A tyrosine on a strand lies at the heart of this site, with loops and a helix nearby. The target is a DUF5659 domain-containing protein from Lachnospiraceae, possibly one domain of it, and the binder is a nanobody.

Target: MVSSNITGKKYDPASVAYIANIKQSYLYLRNNANLLDILYTNTKSGSLVFVFEKNDQLKELYELWNRHELV

Starting nanobody: QVQLQESGGGLVQPGGSLRLSCAASGSSIKGYNIGWYRQPPGKQREWVATISHEGVIFYADSVKGRFAISRDNAKNTVYLQMNDLKPEDTAVYYCNASRMFEESWGQGTQVTVSS

Co-folded model of the target and the binder:
Amino acid sequence: MVSSNITGKKYDPASVAYIANIKQSYLYLRNNANLLDILYTNTKSGSLVFVFEKNDQLKELYELWNRHELV
Amino acid sequence: QVQLQESGGGLVQPGGSLRLSCAASGSSIKGYNIGWYRQPPGKQREWVATISHEGVIFYADSVKGRFAISRDNAKNTVYLQMNDLKPEDTAVYYCNASRMFEESWGQGTQVTVSS
């Protein structure tokens, strides 16, 4: 388990969804996905990564996103 | 489905080093989060380290500074370099590959740290 300095939540880093697409992250948040953390990557580009709990709700949001139907 | 096979375990003295490998087949590990877990004798499986598909790396506090996770997507393999091994690191080590709604586990490799 790790603890987020952003949300104060604990999570297993191997069992979560990492989303770098900002529009996708916004739409997930707007639809009440459980945000666990926000990370700044140490990659060459340096970007924000939003960390979400993987649950049945996120699965529905993911499916809507892939069909271009998530609003 | 990705299939995982760990290797590189063995018997080592305290302070020694081992490098574990997690070889994947069936699919590329690109796009997967890869985690290492361990199960000490008589205890529940515990998380050790993760490298996300975005390249973010996490370690459990008990191994931070001693273990290093890396991935080689071209070889379809993830590594765990374990340095300064202690008797408390004795466990079966498991590799885990996960993405959104899919998860696979390896069969495990035994690491024994003993005098």

Every structure and effect on binding here is a prediction model's presumably sensible guess, and none has been measured. Numbering is sequential along each chain, with no antibody scheme. All mutations are in the binder, and each step is made on, and compared with, the running best.

## Step 1: S52A

What happens when S52A removes a hydroxyl from CDR2?

Prediction: The effect is about neutral, and serine stays. Alanine rests against target Y18 as serine does, suggesting that the hydroxyl is dispensable. Hydrogen bonds to target D12 and A14 disappear elsewhere without evident cost.

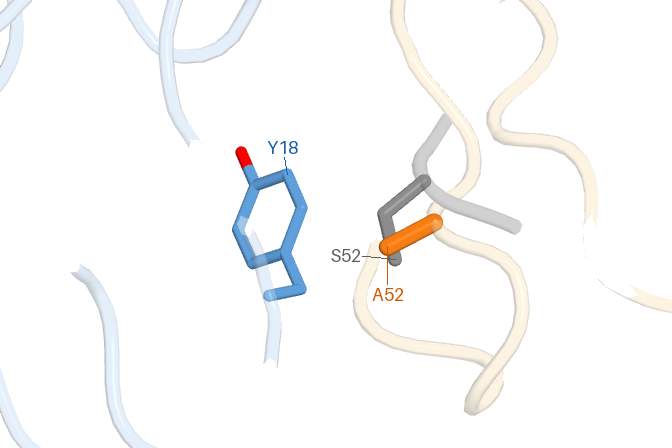
S52A beside target Y18, with the old side chain gray, the new one orange and target residues blue. In every panel, a dashed line is a polar contact in that particular model; the description keeps to bonds found in a majority of the models.

## Step 2: N33L, S98Y, M100D

How does N33L in CDR1 fare with S98Y and M100D in CDR3?

Prediction: The trio underperforms in silico and cannot be placed reliably on the target. Originally, binder N33 touches target Y18, binder S98 hydrogen-bonds to the target's A14 backbone, and binder M100 lies against target A17 and Y62. Added bulk or charge may disturb these contacts.

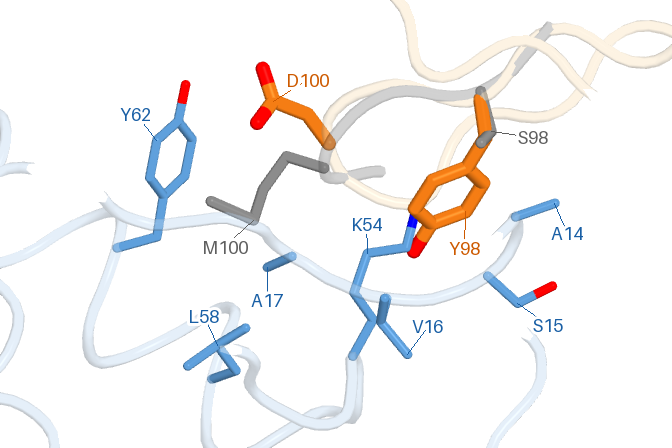
M100D and S98Y, overlaid on the earlier pose, near target A14, A17 and Y62.

## Step 3: N33S, F101G

What follows from shrinking side chains with N33S and F101G?

Prediction: This is expected to hurt, and the binding pose becomes uncertain. Glycine removes the CDR3 ring that covers L58, K59 and Y62 on the target helix. That is a plausible cause, though N33S could contribute.

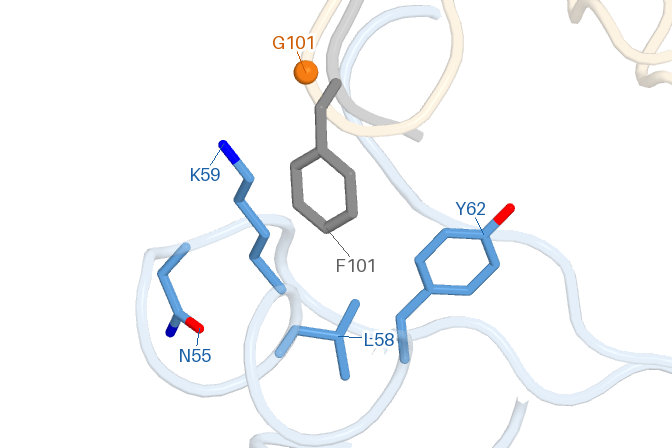
F101G beside target L58, K59 and Y62.

## Step 4: N33Q, F58V, S98V

What do N33Q, F58V and S98V, one in each CDR, do together?

Prediction: Their effect is negative, with no dependable pose. Valine may be too short to replace binder F58 against target V2, P13 and Y18, and at binder position 98 it has no hydroxyl to offer target A14. No mutation is isolated.

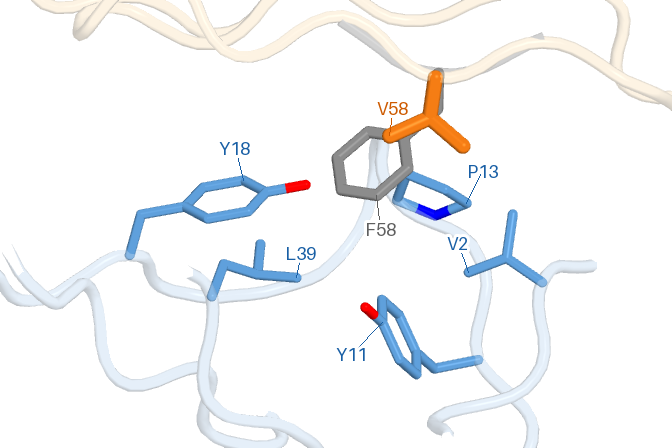
F58V, overlaid on the earlier pose, near target V2, P13 and Y18.

## Step 5: G35R, T50G, V56P

How does the design respond to G35R in CDR1 with T50G and V56P in CDR2?

Prediction: It underperforms, and its placement is unresolved. The original residues graze target A14 and contact target P13 and L39, respectively. Arginine might crowd the interface, while glycine and proline might reshape CDR2.

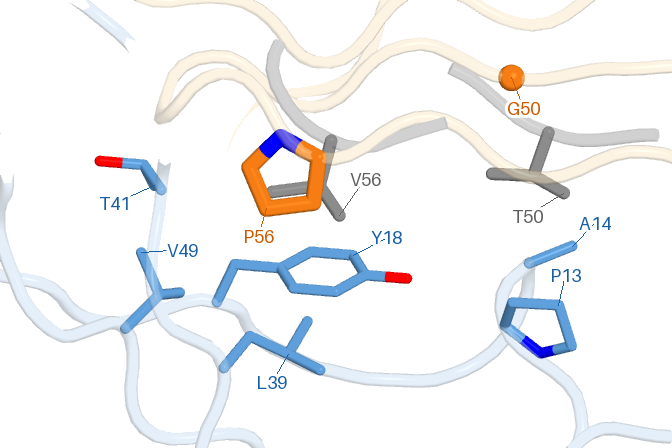
V56P and T50G near target P13, Y18 and L39.

## Step 6: F101V

Does F101V alone make a difference?

Prediction: Little changes, so phenylalanine stays. Valine keeps target Y62 but loses target L58 and K59. Binder M100 picks up target K54 and L58, which may compensate.

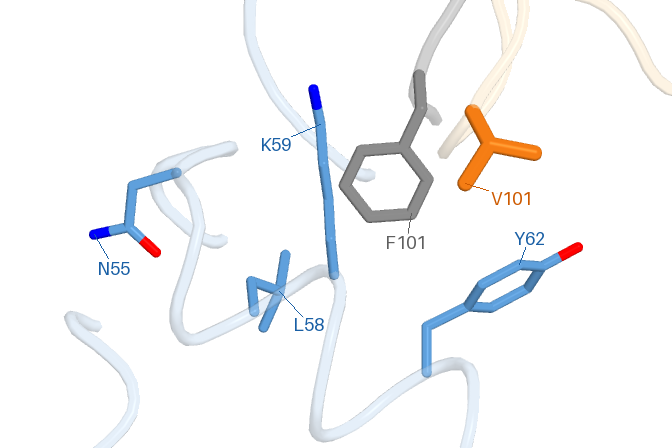
F101V beside target L58, K59 and Y62.

## Step 7: S52D, E54Q

What if S52D and E54Q move a negative charge along CDR2?

Prediction: The move is expected to hurt, and no trustworthy pose emerges. Binder S52 sits against target Y18, whereas binder E54 only skims the surface. A carboxylate may be harder to accommodate beside the ring, although E54Q is not tested separately.

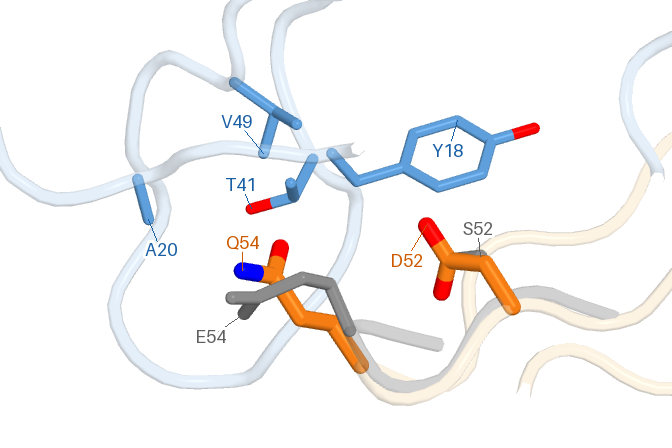
E54Q and S52D, overlaid on the earlier pose, near target Y18 and A20.

## Step 8: S52T, F58W

What comes of enlarging CDR2 side chains with S52T and F58W?

Prediction: The pair performs about the same and is not kept. Threonine still meets target Y18, and tryptophan hydrogen-bonds to that tyrosine and reaches target L39. Losses elsewhere, including the bond from binder Y37 to target D12, may offset these gains.

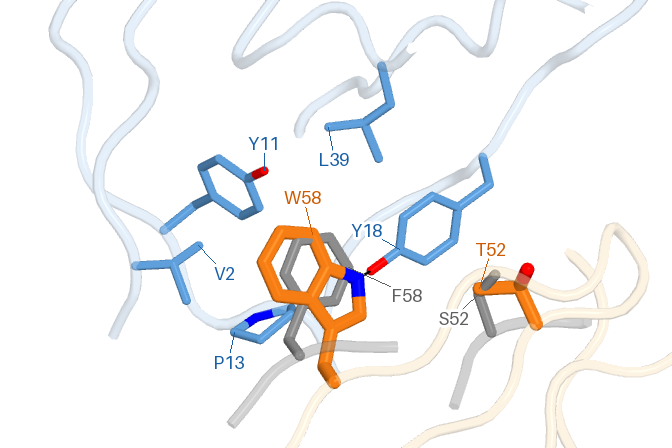
F58W and S52T near target V2, P13, Y18 and L39.

## Step 9: M100E

How does M100E, which adds a charge to CDR3, compare?

Prediction: It comes out roughly level, and methionine stays. Glutamate loses target A17 but keeps the contact with target Y62 and the backbone-mediated bond to target K54. Its methylene groups may stand in for part of methionine.

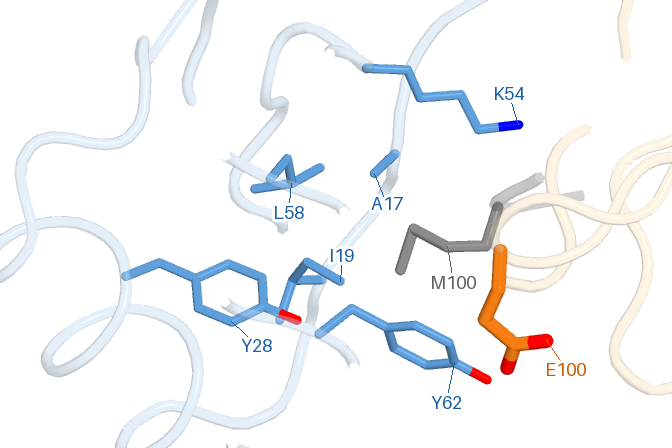
M100E beside target A17, K54 and Y62.

## Step 10: F58L, R99N

What is the effect of F58L in CDR2 with R99N in CDR3?

Prediction: The effect is positive, giving a new running best. Leucine keeps target P13 and trades target V2 and Y18 for L39. Where arginine only brushes target K54, asparagine bonds to it through its own backbone, taking over from binder M100. Binder V56 also gains target V49. Either mutation could be responsible.

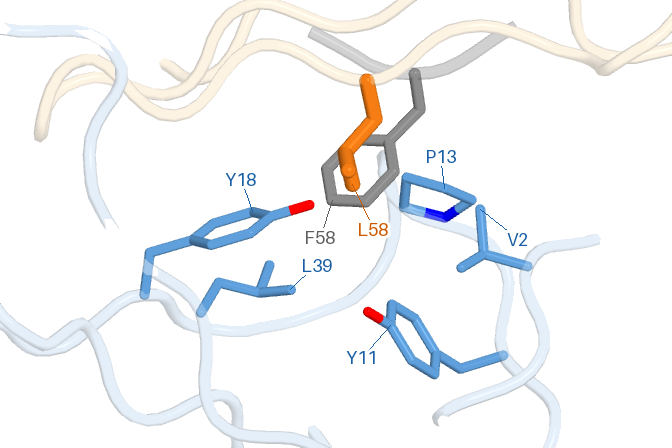
F58L among target V2, P13, Y18 and L39.

## Step 11: H53N, E54N, F101Y

How do H53N and E54N in CDR2 combine with F101Y in CDR3?

Prediction: Together they are expected to help, and all are carried forward. Binder N54 adds a hydrogen bond to the backbone of target Y18, which glutamate lacks. Binder Y101 keeps target Y62, loses K59 and now bonds to E63. Both polar groups seem well matched to their partners, while binder position 53 only grazes target Y18 before and after.

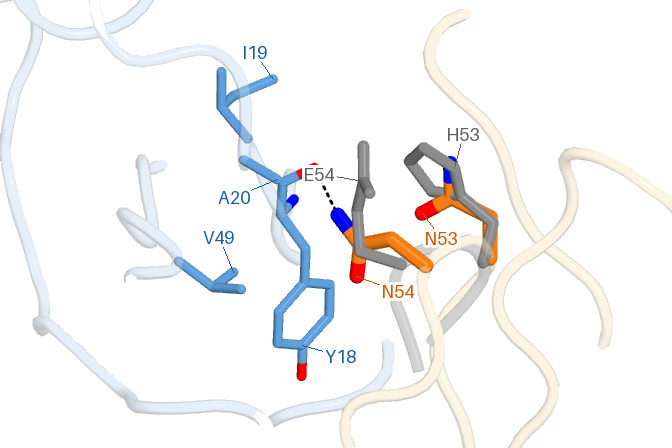
E54N and H53N near target Y18, A20 and V49.

## Step 12: N99A, Y101I

What happens when N99A and Y101I make CDR3 less polar?

Prediction: No clear change results, and neither is kept. Alanine preserves the bond to target K54, which uses the binder's backbone. Isoleucine loses the bond to target E63 and scarcely reaches Y62, but new contacts with target A17 and A20 elsewhere may compensate.

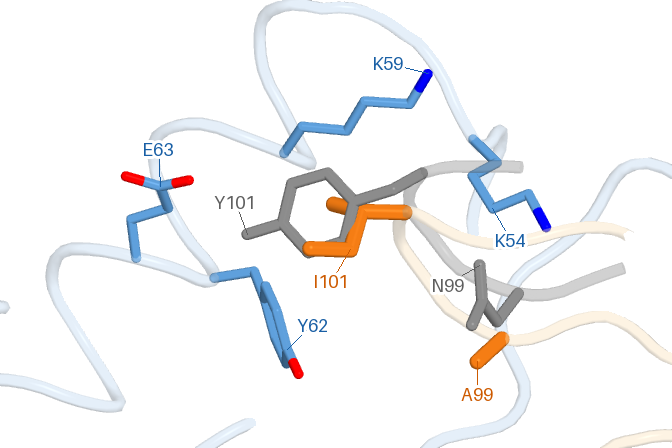
Y101I and N99A near target K54, Y62 and E63.

## Step 13: S52N, N53F, S98A

Where do S52N, N53F and S98A leave the design?

Prediction: It underperforms in silico. Contacts at binder positions 52 and 53 look much the same, but alanine drops the bond to the target's A14 backbone, and binder N54 loses its bond to target Y18. These losses may explain the decline.

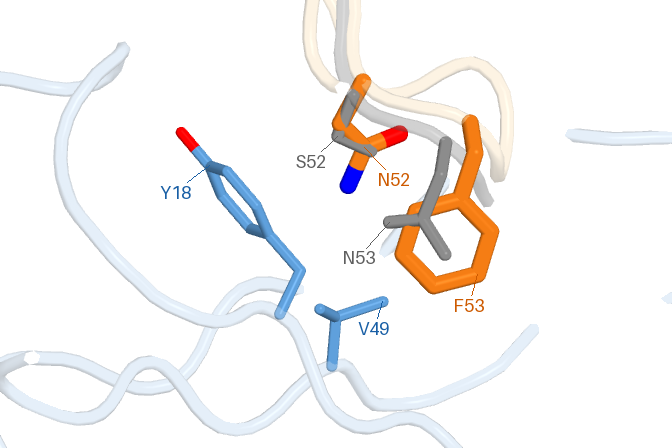
S52N and N53F near target Y18 and V49.

## Step 14: N53H

What does restoring histidine with N53H do?

Prediction: It outperforms the running best and replaces it. Histidine hydrogen-bonds to the backbone of target Y18, a residue that asparagine hardly reaches. Its greater length probably matters, and the gain comes despite binder N33 losing a bond to target V16. A successful combination, as in step 11, can thus include a mutation worth undoing.

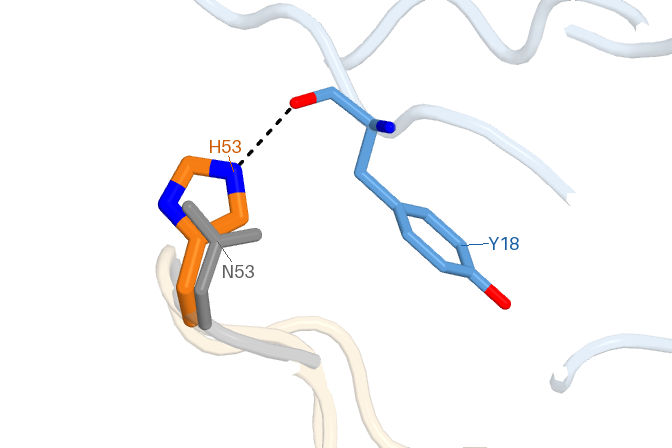
N53H beside target Y18.

## Step 15: S98T, N99E

How do the CDR3 neighbours S98T and N99E fare?

Prediction: They are expected to help, and both are kept. Threonine, with its extra methyl, settles against target A14, which serine by now only skims. Glutamate retains the backbone-mediated bond to target K54 and may also complement the lysine's charge, though no salt bridge is seen. Their contributions cannot be separated.

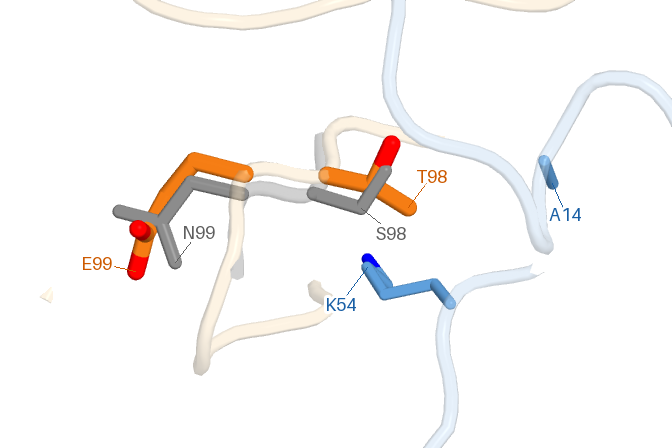
S98T and N99E near target A14 and K54.

## Step 16: G55V, Y101L

What results from G55V in CDR2 with Y101L in CDR3?

Prediction: The effect is negative. Valine gains a backbone bond with target N42 and contact with T43, while leucine keeps target K59 and Y62 but loses the bond to E63. Step 12 tolerates losing that bond, so replacing the flexible glycine may share the blame.

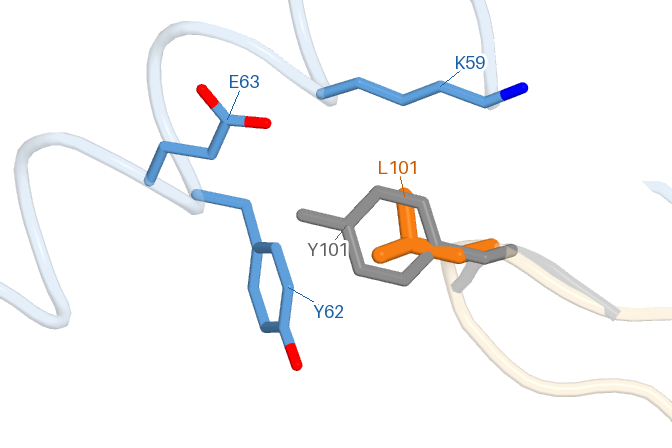
Y101L beside target K59, Y62 and E63.

## Step 17: N54F

What if N54F swaps a CDR2 amide for a ring?

Prediction: The variant underperforms by a large margin. Phenylalanine lies against target Y18 and V49, but its side chain cannot hydrogen-bond to the Y18 backbone. Covering a polar backbone group without giving it a partner is probably costly, and the ring may also be too bulky.

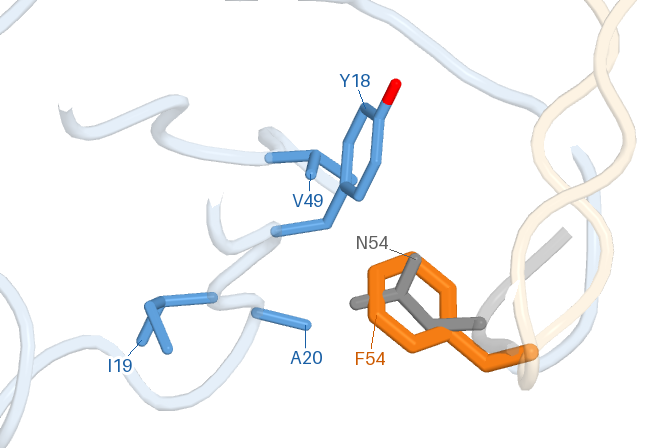
N54F near target Y18, A20 and V49.

## Step 18: K30S, N54Q

How does K30S in CDR1 fare with the longer amide of N54Q?

Prediction: The pair is expected to hurt. Glutamine keeps the bond to target Y18 and the contact with V49, and binder position 30 has no stable contact either way. The contacts do not explain this result.

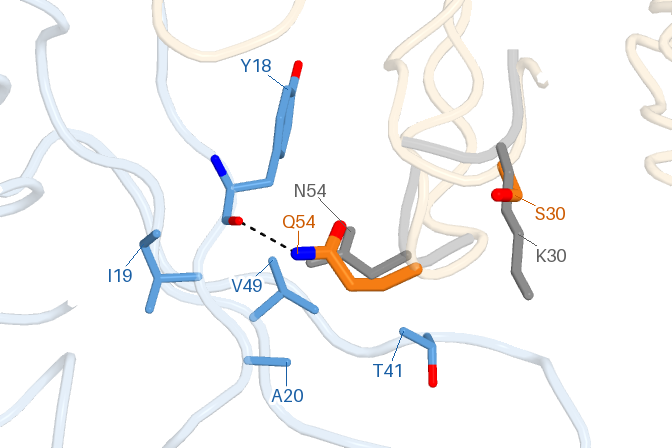
N54Q and K30S with target Y18, A20 and V49.

## What the target wants

The overall best comes from step 15 and far outperforms the start in silico. It carries E54N, F58L, S98T, R99E and F101Y, and its interface is predicted with confidence.

Final nanobody: QVQLQESGGGLVQPGGSLRLSCAASGSSIKGYNIGWYRQPPGKQREWVATISHNGVILYADSVKGRFAISRDNAKNTVYLQMNDLKPEDTAVYYCNATEMYEESWGQGTQVTVSS

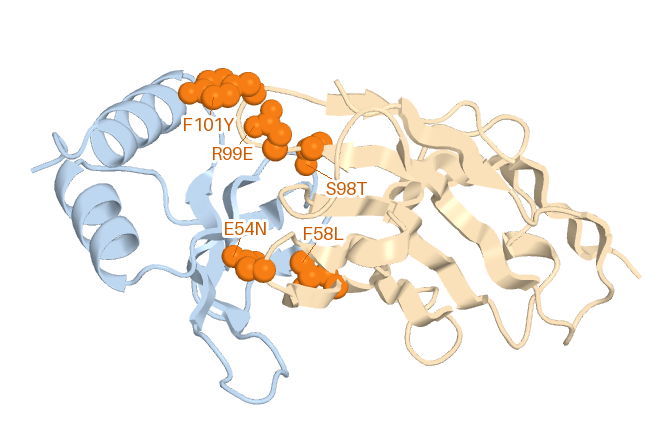
The final complex, with the target pale blue, the binder pale orange and side chains that differ from the start as orange spheres.

The predictions favor hydrogen-bonding partners for the backbone of target Y18, best supplied here by binder H53 and N54, with a small, neutral residue at binder position 52. Beside them, aliphatic binder V56 and L58 cover target L39, with the valine also reaching target V49. The binder's framework Y37 and W47 hold the target loop from D12 to A14.

In CDR3, the favored design sets T98 against target A14, bonds to target K54 through the backbone at position 99, and lays M100 and Y101 along the target helix around Y62. Binder positions 99 to 101 tolerate some substitution.

The predictions argue most clearly against phenylalanine at binder position 54. More tentatively, because these come in combinations, they disfavor aspartate at 52 or 100, glycine at 101, and replacing the glycines at 35 and 55.